An arginine on a helix of the target, an ABM domain-containing protein from Pseudomonadota, meets two loops of the starting nanobody at once. Every structure and outcome here is computed, with no affinity measured.

Target: MTAMNVVHMRVKPGKEDDYVRLHQEMDIRSMPGGRNFWLIRSGERSFVVVGEWDSLEAMANARPAMVANLDKLRPLLEDLGGGRGLTEPWSGEVSLHVKP

Starting nanobody: EVQLLESGGGLVQPGGSLRLSCAASGRTFIIIYMGWFRQAPGKGREFVATISLINGATYYGDSVKGRFTISRDNSKNTAYLQMNSLRAEDTAVYYCAAAPVIALDIDSERQYYYWGQGTQVTVSS

This is the structural model for those sequences.
């Protein structure tokens, strides 16, 4: 069953272009079970990553690769505060997909 | 919702062992990680250990690595924390916690949505 993750991050002032460039350089095709990947810019320094996966298990197995990619981004990221750290994630299986 | 039922705390001598249990009930299919945080008097919560219910991957805080082992039994929706070589600094309230997300900051308490009531572990001569 299709699974998705959504990760909010906030970038340090002046690091926005570097952040986007690092994402462009990432080889997401090396993650088994990954389908599509989107980077949404939701504000000047606010970004949301959306990943689509074959299954929740594929996503869970990809965590080490996702963390390795995040490690490249950490120097560009601002702590979100309130105990959240550098990332605020959501994930799960898709319960409803409405197609045009 | 998810409810977490903790057990296994108590008083133990230095060098001793304890095993904590945490059983999940309710909407357990949403849980991705189960683990423990602990809180000593006058301190904030400290990440102890967590395990993926999806693929069994385990993660440990630096202060417990090599002494504590986290495990799971998915048929019972239960996680276990085996605590060996206990020290006085391990004295704390241990809180079971569950996360419904693939947490990238695995030691961030805010990524754990469900919490047990806590169980006291005291390591004392």
């Amino acid at each position: 069953m299709t699974a998705m993750n959504v990760v909010h991050m906030r970038v340090k002032p002046g690091k926005e272009d570097d952040y986007v460039r690092l994402h462009q350089e990432m080889d997401i095709r090396s993650m088994p079970g990954g389908r599509n990947f989107w980077l949404i810019r939701s504000g000047e320094r606010s970004f949301v990553v959306v990943g689509e996966w074959d299954s929740l298990e594929a996503m869970a197995n990809a965590r080490p690769a996702m963390v390795a990619n995040l490690d490249k981004l950490r120097p560009l990221l601002e702590d979100l505060g309130g105990g959240r750290g550098l990332t605020e994630p959501w994930s799960g299986e898709v319960s409803l997909h409405v197609k045009p | 919702e998810v409810q977490l039922l903790e057990s296994g705390g108590g008083l133990v001598q230095p060098g001793g062992s304890l095993r904590l249990s945490c059983a999940a009930s309710g909407r357990t299919f949403i849980i991705i990680y189960m683990g423990w945080f602990r809180q000593a008097p006058g301190k904030g919560r400290e990440f102890v250990a967590t395990i993926s219910l999806i693929n069994g991957a385990t993660y440990y805080g630096d202060s417990v690595k090599g002494r504590f082992t986290i495990s799971r039994d998915n048929s019972k929706n239960t996680a276990y924390l085996q605590m060996n070589s206990l020290r006085a600094e391990d004295t704390a309230v241990y809180y079971c916690a569950a996360a419904p997300v693939i947490a990238l900051d695995i030691d961030s308490e805010r990524q754990y949505y469900y919490w047990g009531q806590g169980t006291q572990v005291t390591v004392s001569s």

Numbering runs sequentially along each chain. That arginine is the target's Arg63, contacted by CDR2 and CDR3; CDR3 also reaches the target's Pro89–Ser91 strand and Gly82–Thr87 loop. Swaps are always in the binder, and each mutant is built on and compared with the incumbent, the best design so far.

True or false: alanine in place of CDR3's Ile106 is predicted to outperform the incumbent. False, it underperforms. Isoleucine rests against the target's Arg63, which alanine hardly reaches. The binder's Asp105 and Gln111 also lose hydrogen bonds to the target's Thr87 backbone, suggesting that bulk here steadies CDR3.

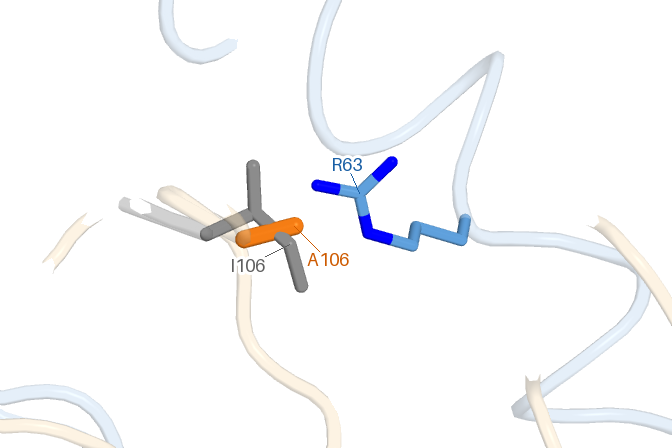
Alanine in place of Ile106 beside Arg63, with the old side chain gray, the new orange and target residues blue. Here and below, any dashes link polar atoms that lie close in one sampled model; only those that persist from model to model count as bonds in the text.

Is predicted binding enhanced by alanine in place of Ile102, valine in place of Ile106, aspartate in place of Gln111 and phenylalanine in place of Tyr113? No, greatly diminished. These CDR3 swaps leave no reliable pose. Ile102's packing against the target's Met59, Ala60 and Arg63 and Gln111's bond to its Thr87 are both at stake, but no single swap can be blamed.

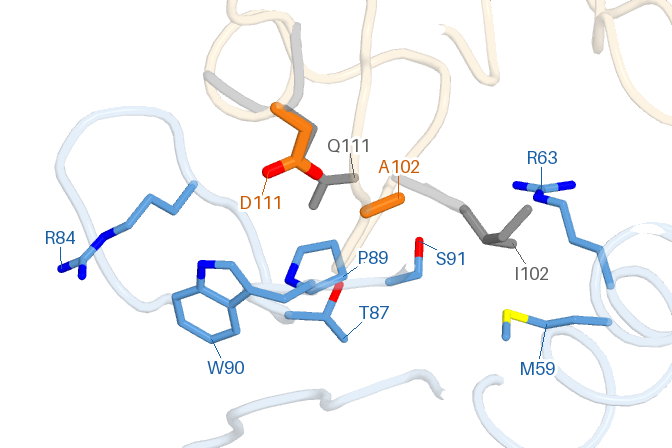
Alanine in place of Ile102 and aspartate in place of Gln111, overlaid on the incumbent's pose near target Met59, Arg63, Thr87 and Pro89.

Does glycine in place of CDR3's Arg110 give a stronger predicted binder? Yes, stronger, and it becomes the incumbent. Arginine lies against the target's Gly83 and Arg84 and hydrogen-bonds to its Gly82 backbone. Glycine bonds backbone to backbone with Gly83, while the binder's Gln111 gains a bond to Arg84's backbone. Losing the side chain probably lets the loops nestle together.

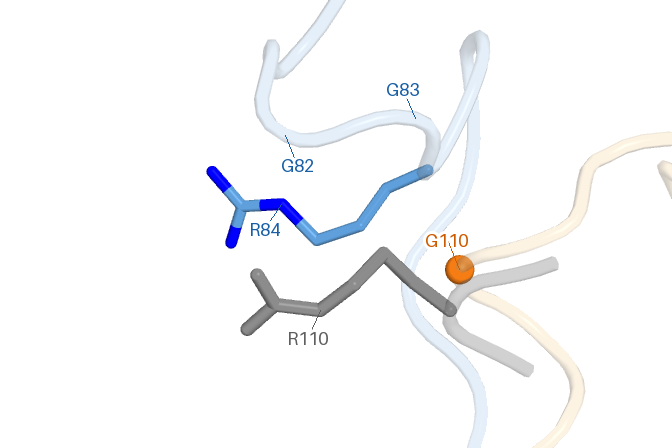
Glycine in place of Arg110 beside target Gly82, Gly83 and Arg84.

What would you expect from threonine in place of CDR3's Asp105? Expect much weaker binding. Aspartate forms a salt bridge with the target's Arg74 and hydrogen bonds to its Leu86 and Thr87 backbone. Threonine, neutral and branched, keeps only a bond to Thr87's side chain, apparently too little to replace that network.

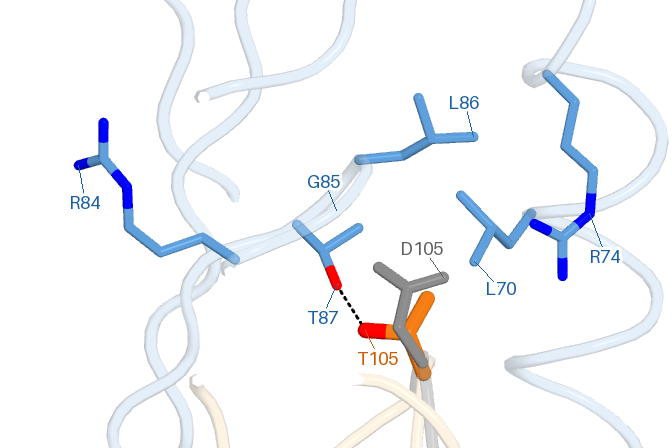
Threonine in place of Asp105 near target Arg74, Leu86 and Thr87.

Would arginine in place of Ile54, tyrosine in place of Val101, phenylalanine in place of Ile102 and methionine in place of Asp105 be a predicted step backward? No, more like standing still, so the incumbent stays. In CDR2, arginine keeps the target's Leu56 but loses Glu57 and Ala60. The aromatic rings add contact with target Ser91 and Met66, while methionine trades aspartate's polar bonds for packing on Gly85 and Leu86. Gains may offset losses.

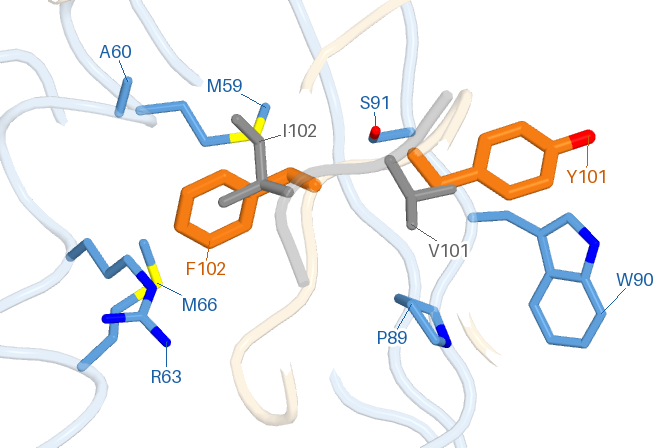
Phenylalanine in place of Ile102 and tyrosine in place of Val101 near target Met59, Met66, Trp90 and Ser91.

Is aspartate in place of CDR3's Ala103 predicted to bind more strongly or more weakly? Much more weakly. Alanine's backbone hydrogen-bonds to the target's Arg63. Aspartate loses that bond, instead bonding to target Asn5 and pressing against Met66. A charge probably sits poorly in this largely nonpolar spot.

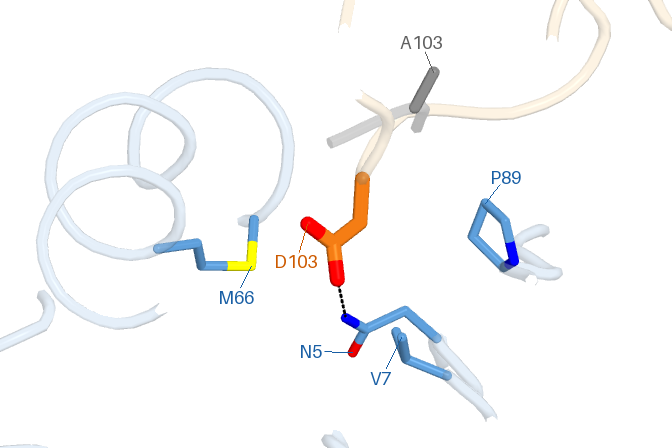
Aspartate in place of Ala103 near target Asn5, Val7, Met66 and Pro89.

True or false: alanine in place of Tyr33, phenylalanine in place of Tyr59, arginine in place of Pro100 and asparagine in place of Tyr113 together outperform the incumbent in prediction. False, they tie. CDR2's Phe59 still leans on the target's Arg63 without the hydroxyl's hydrogen bond, which therefore seems dispensable. The other positions only graze the target beforehand.

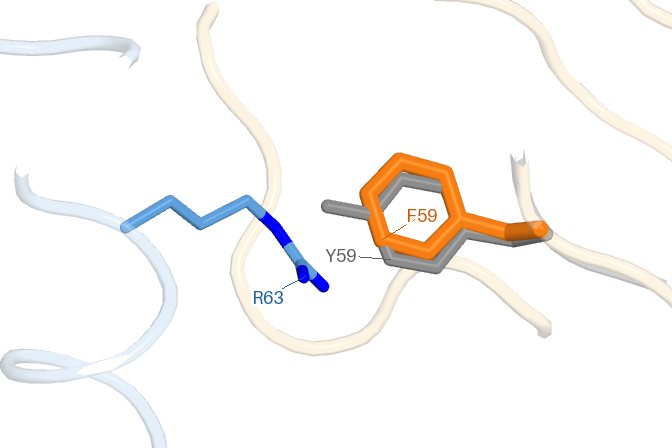
Phenylalanine in place of Tyr59 beside target Arg63.

Is modelled binding enhanced by tyrosine in place of Ile54? No, sharply diminished. Isoleucine fits against the target's helical Leu56, Glu57 and Ala60; tyrosine keeps only Leu56. Arginine loses the same contacts in a mutant that ties, so either its companion swaps compensate or the rigid ring is harder to accommodate.

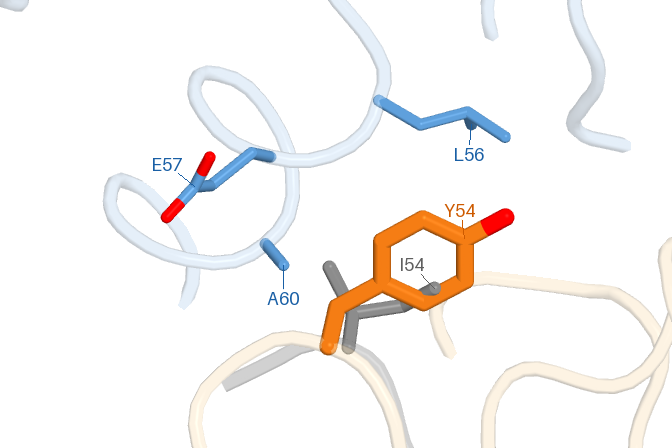
Tyrosine in place of Ile54 near target Leu56, Glu57 and Ala60.

Do valine in place of Ile32, asparagine in place of Ile102, leucine in place of Ile106 and valine in place of Tyr113 make a stronger predicted binder? No, a far weaker one. Both valines lose faint contacts, and leucine still meets the target's Arg63. Asparagine retains only target Met59, losing the other packing and the backbone bond to Ser91, while the binder's Asp105 loses its bonds to the target backbone. Polarity at 102 is a plausible but unisolated cause.

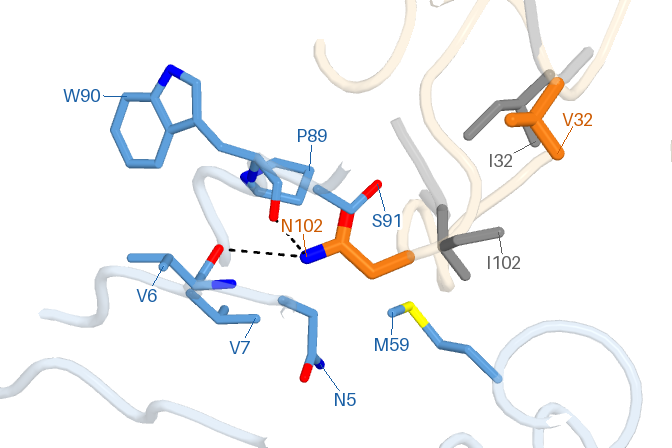
Asparagine in place of Ile102 and valine in place of Ile32 near target Met59, Trp90 and Ser91.

What would you expect from valine in place of Tyr113 alone? Expect roughly unchanged binding. Tyrosine merely brushes the target's Pro89 and Trp90, and valine makes no lasting contact. This swap alone cannot explain the preceding drop.

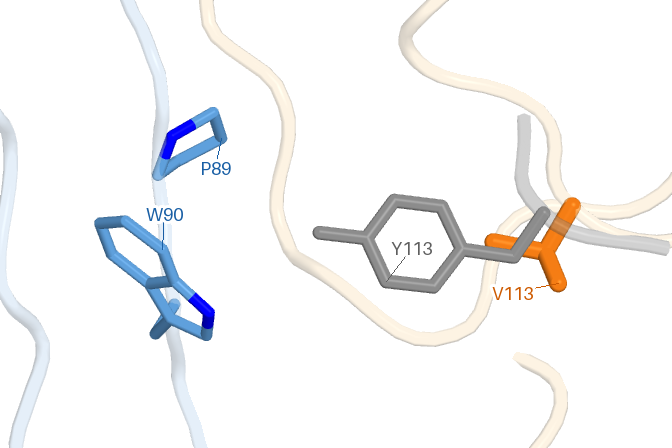
Valine in place of Tyr113 near target Pro89 and Trp90.

Would histidine in place of CDR3's Val101 be a predicted step backward? No, a step forward, and it is carried on. Histidine preserves valine's packing against the target's Pro89 and Trp90 and adds a hydrogen bond to its Ser91 backbone. A polar ring seems to suit a strand offering both kinds of contact.

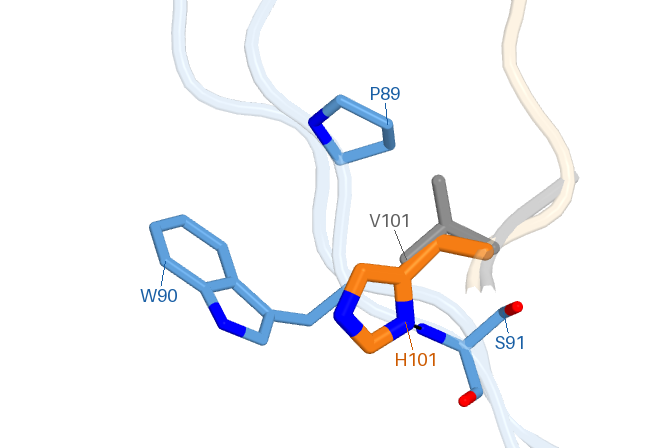
Histidine in place of Val101 beside target Pro89, Trp90 and Ser91.

Is phenylalanine in place of Ile102, by itself, a stronger or weaker predicted binder? Neither, about on par, and it is not kept. The ring gains the target's Arg63 and Met66 but gives up Leu56. Meanwhile the binder's Tyr59 loses its bond to Arg63 and Leu104 leaves Met66, so the changes may cancel.

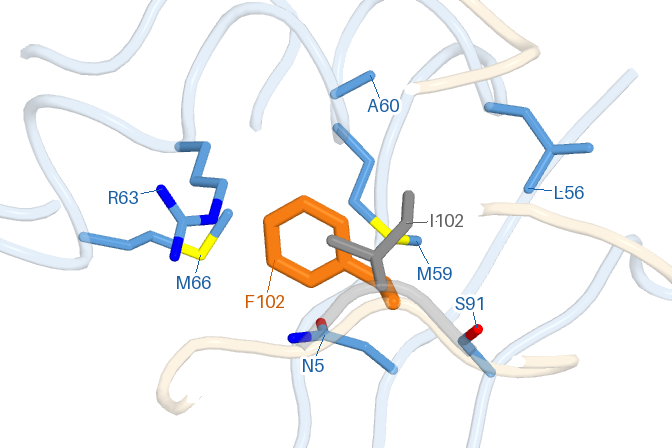
Phenylalanine in place of Ile102 among target Leu56, Met59, Ala60, Arg63 and Met66.

True or false: glutamate in place of Gly110 is predicted to outperform the incumbent. False, it falls far short. Glutamate lies against the target's Gly83 and Arg84 without glycine's backbone bond, and the binder's Asp105 loses its bonds to the Leu86 and Thr87 backbone. Since glycine beats both arginine and glutamate, space and flexibility probably matter more than charge.

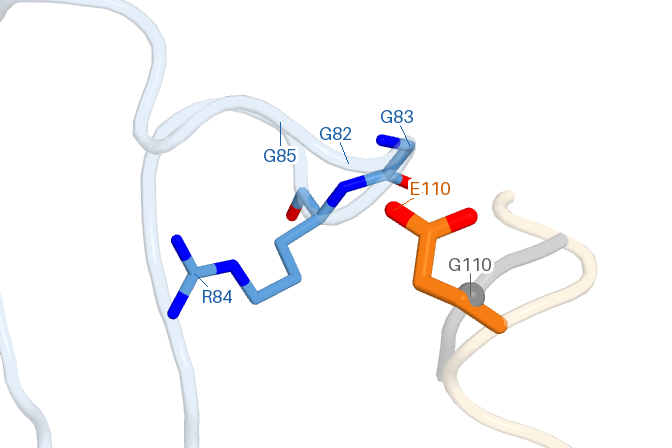
Glutamate in place of Gly110 beside target Gly83 and Arg84.

Is predicted binding enhanced by aspartate in place of CDR2's Ser52? No, essentially unaltered. Serine has no stable target contact, and aspartate only skims the target's Ala60, with no salt bridge to show for its charge.

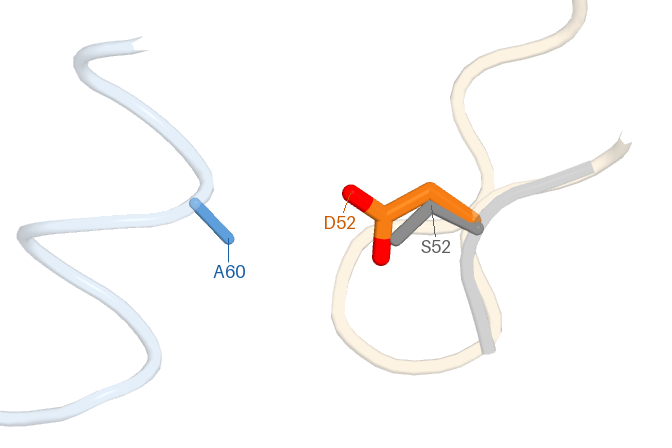
Aspartate in place of Ser52 near target Ala60.

Does arginine in place of Ile102 give a stronger predicted binder? No, a far weaker one, with no dependable pose. Isoleucine sits against the target's Leu56, Met59 and Ala60. A positive charge likely suits neither that hydrophobic patch nor the target's nearby Arg63.

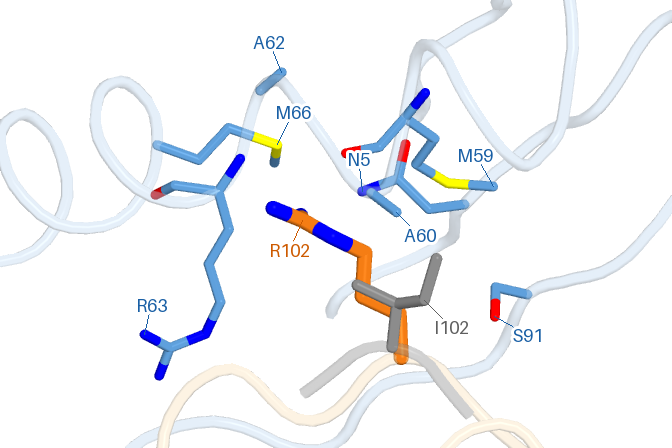
Arginine in place of Ile102 near target Met59, Ala60, Arg63 and Met66.

What would you expect from aspartate in place of Tyr33, phenylalanine in place of Ile102, glutamate in place of Asp105 and lysine in place of Ser108? Expect stronger binding; all four are carried forward. CDR1's Asp33 turns a glancing contact with the target's Arg63 into a salt bridge. The longer Glu105 keeps aspartate's polar bonds and adds packing on target Leu70, Leu86 and Thr87, while Lys108 extends from Arg84 to Gly85. Phenylalanine again reaches Met66, but ties on its own, so the gain presumably needs at least one of the others.

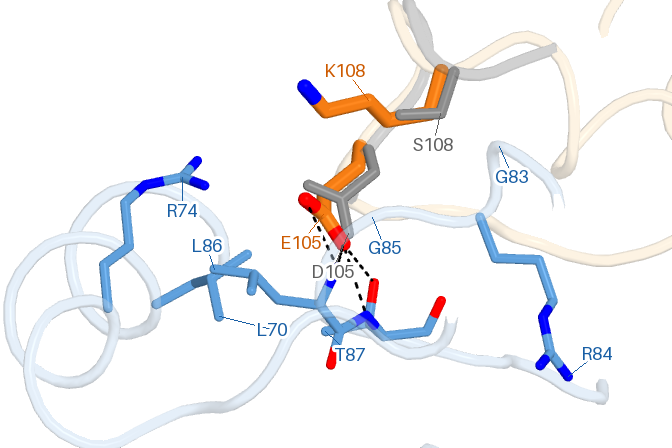
Glutamate in place of Asp105 and lysine in place of Ser108 near target Leu70, Arg74, Arg84 and Thr87.

Would isoleucine in place of CDR3's Gln111 be a predicted step backward? No, more like standing still, and glutamine stays. Isoleucine keeps the packing on the target's Pro89 but loses the bonds to its Arg84 and Thr87 backbone, and the binder's Glu105 also lets go of bonds to Thr87. The contacts do not explain why this costs so little.

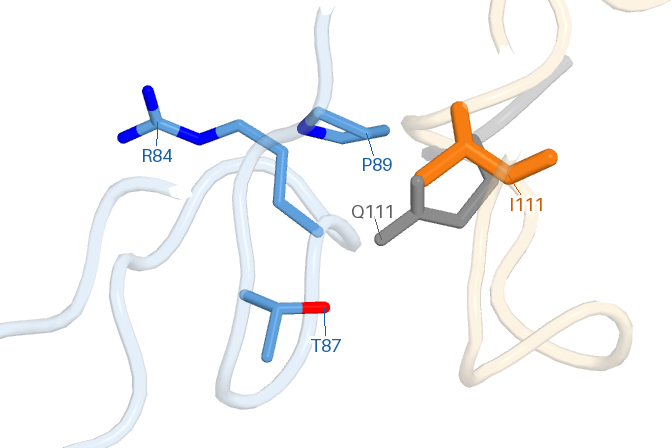
Isoleucine in place of Gln111 near target Arg84, Thr87 and Pro89.

The best design carries Asp33, His101, Phe102, Glu105, Lys108 and Gly110. It has a confidently modelled interface and is predicted to bind far better than the start.

Final nanobody: EVQLLESGGGLVQPGGSLRLSCAASGRTFIIIDMGWFRQAPGKGREFVATISLINGATYYGDSVKGRFTISRDNSKNTAYLQMNSLRAEDTAVYYCAAAPHFALEIDKEGQYYYWGQGTQVTVSS

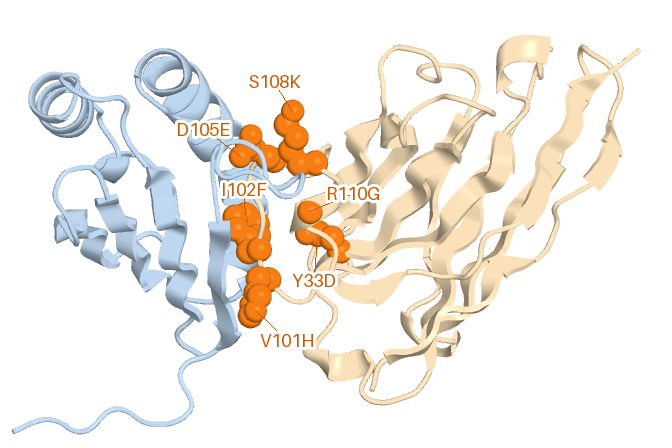
The final complex, target pale blue and binder pale orange, with side chains that differ from the start as orange spheres.

Against the target's helices, the predictions favor a binder with isoleucine at 54, isoleucine or phenylalanine at 102, small alanine at 103 and hydrophobic bulk at 106. They favor histidine at 101 along the target's strand and glycine at 110 against its loop. An acid at 105 pairs with the target's Arg74 and bonds to its loop backbone, and another at 33 can meet its Arg63, though that benefit is never isolated. Binder positions 52 and 113, the hydroxyl at 59 and the amide at 111 appear forgiving. The predictions disfavor arginine at 102, aspartate at 103, threonine at 105, alanine at 106, tyrosine at 54 and long side chains at 110.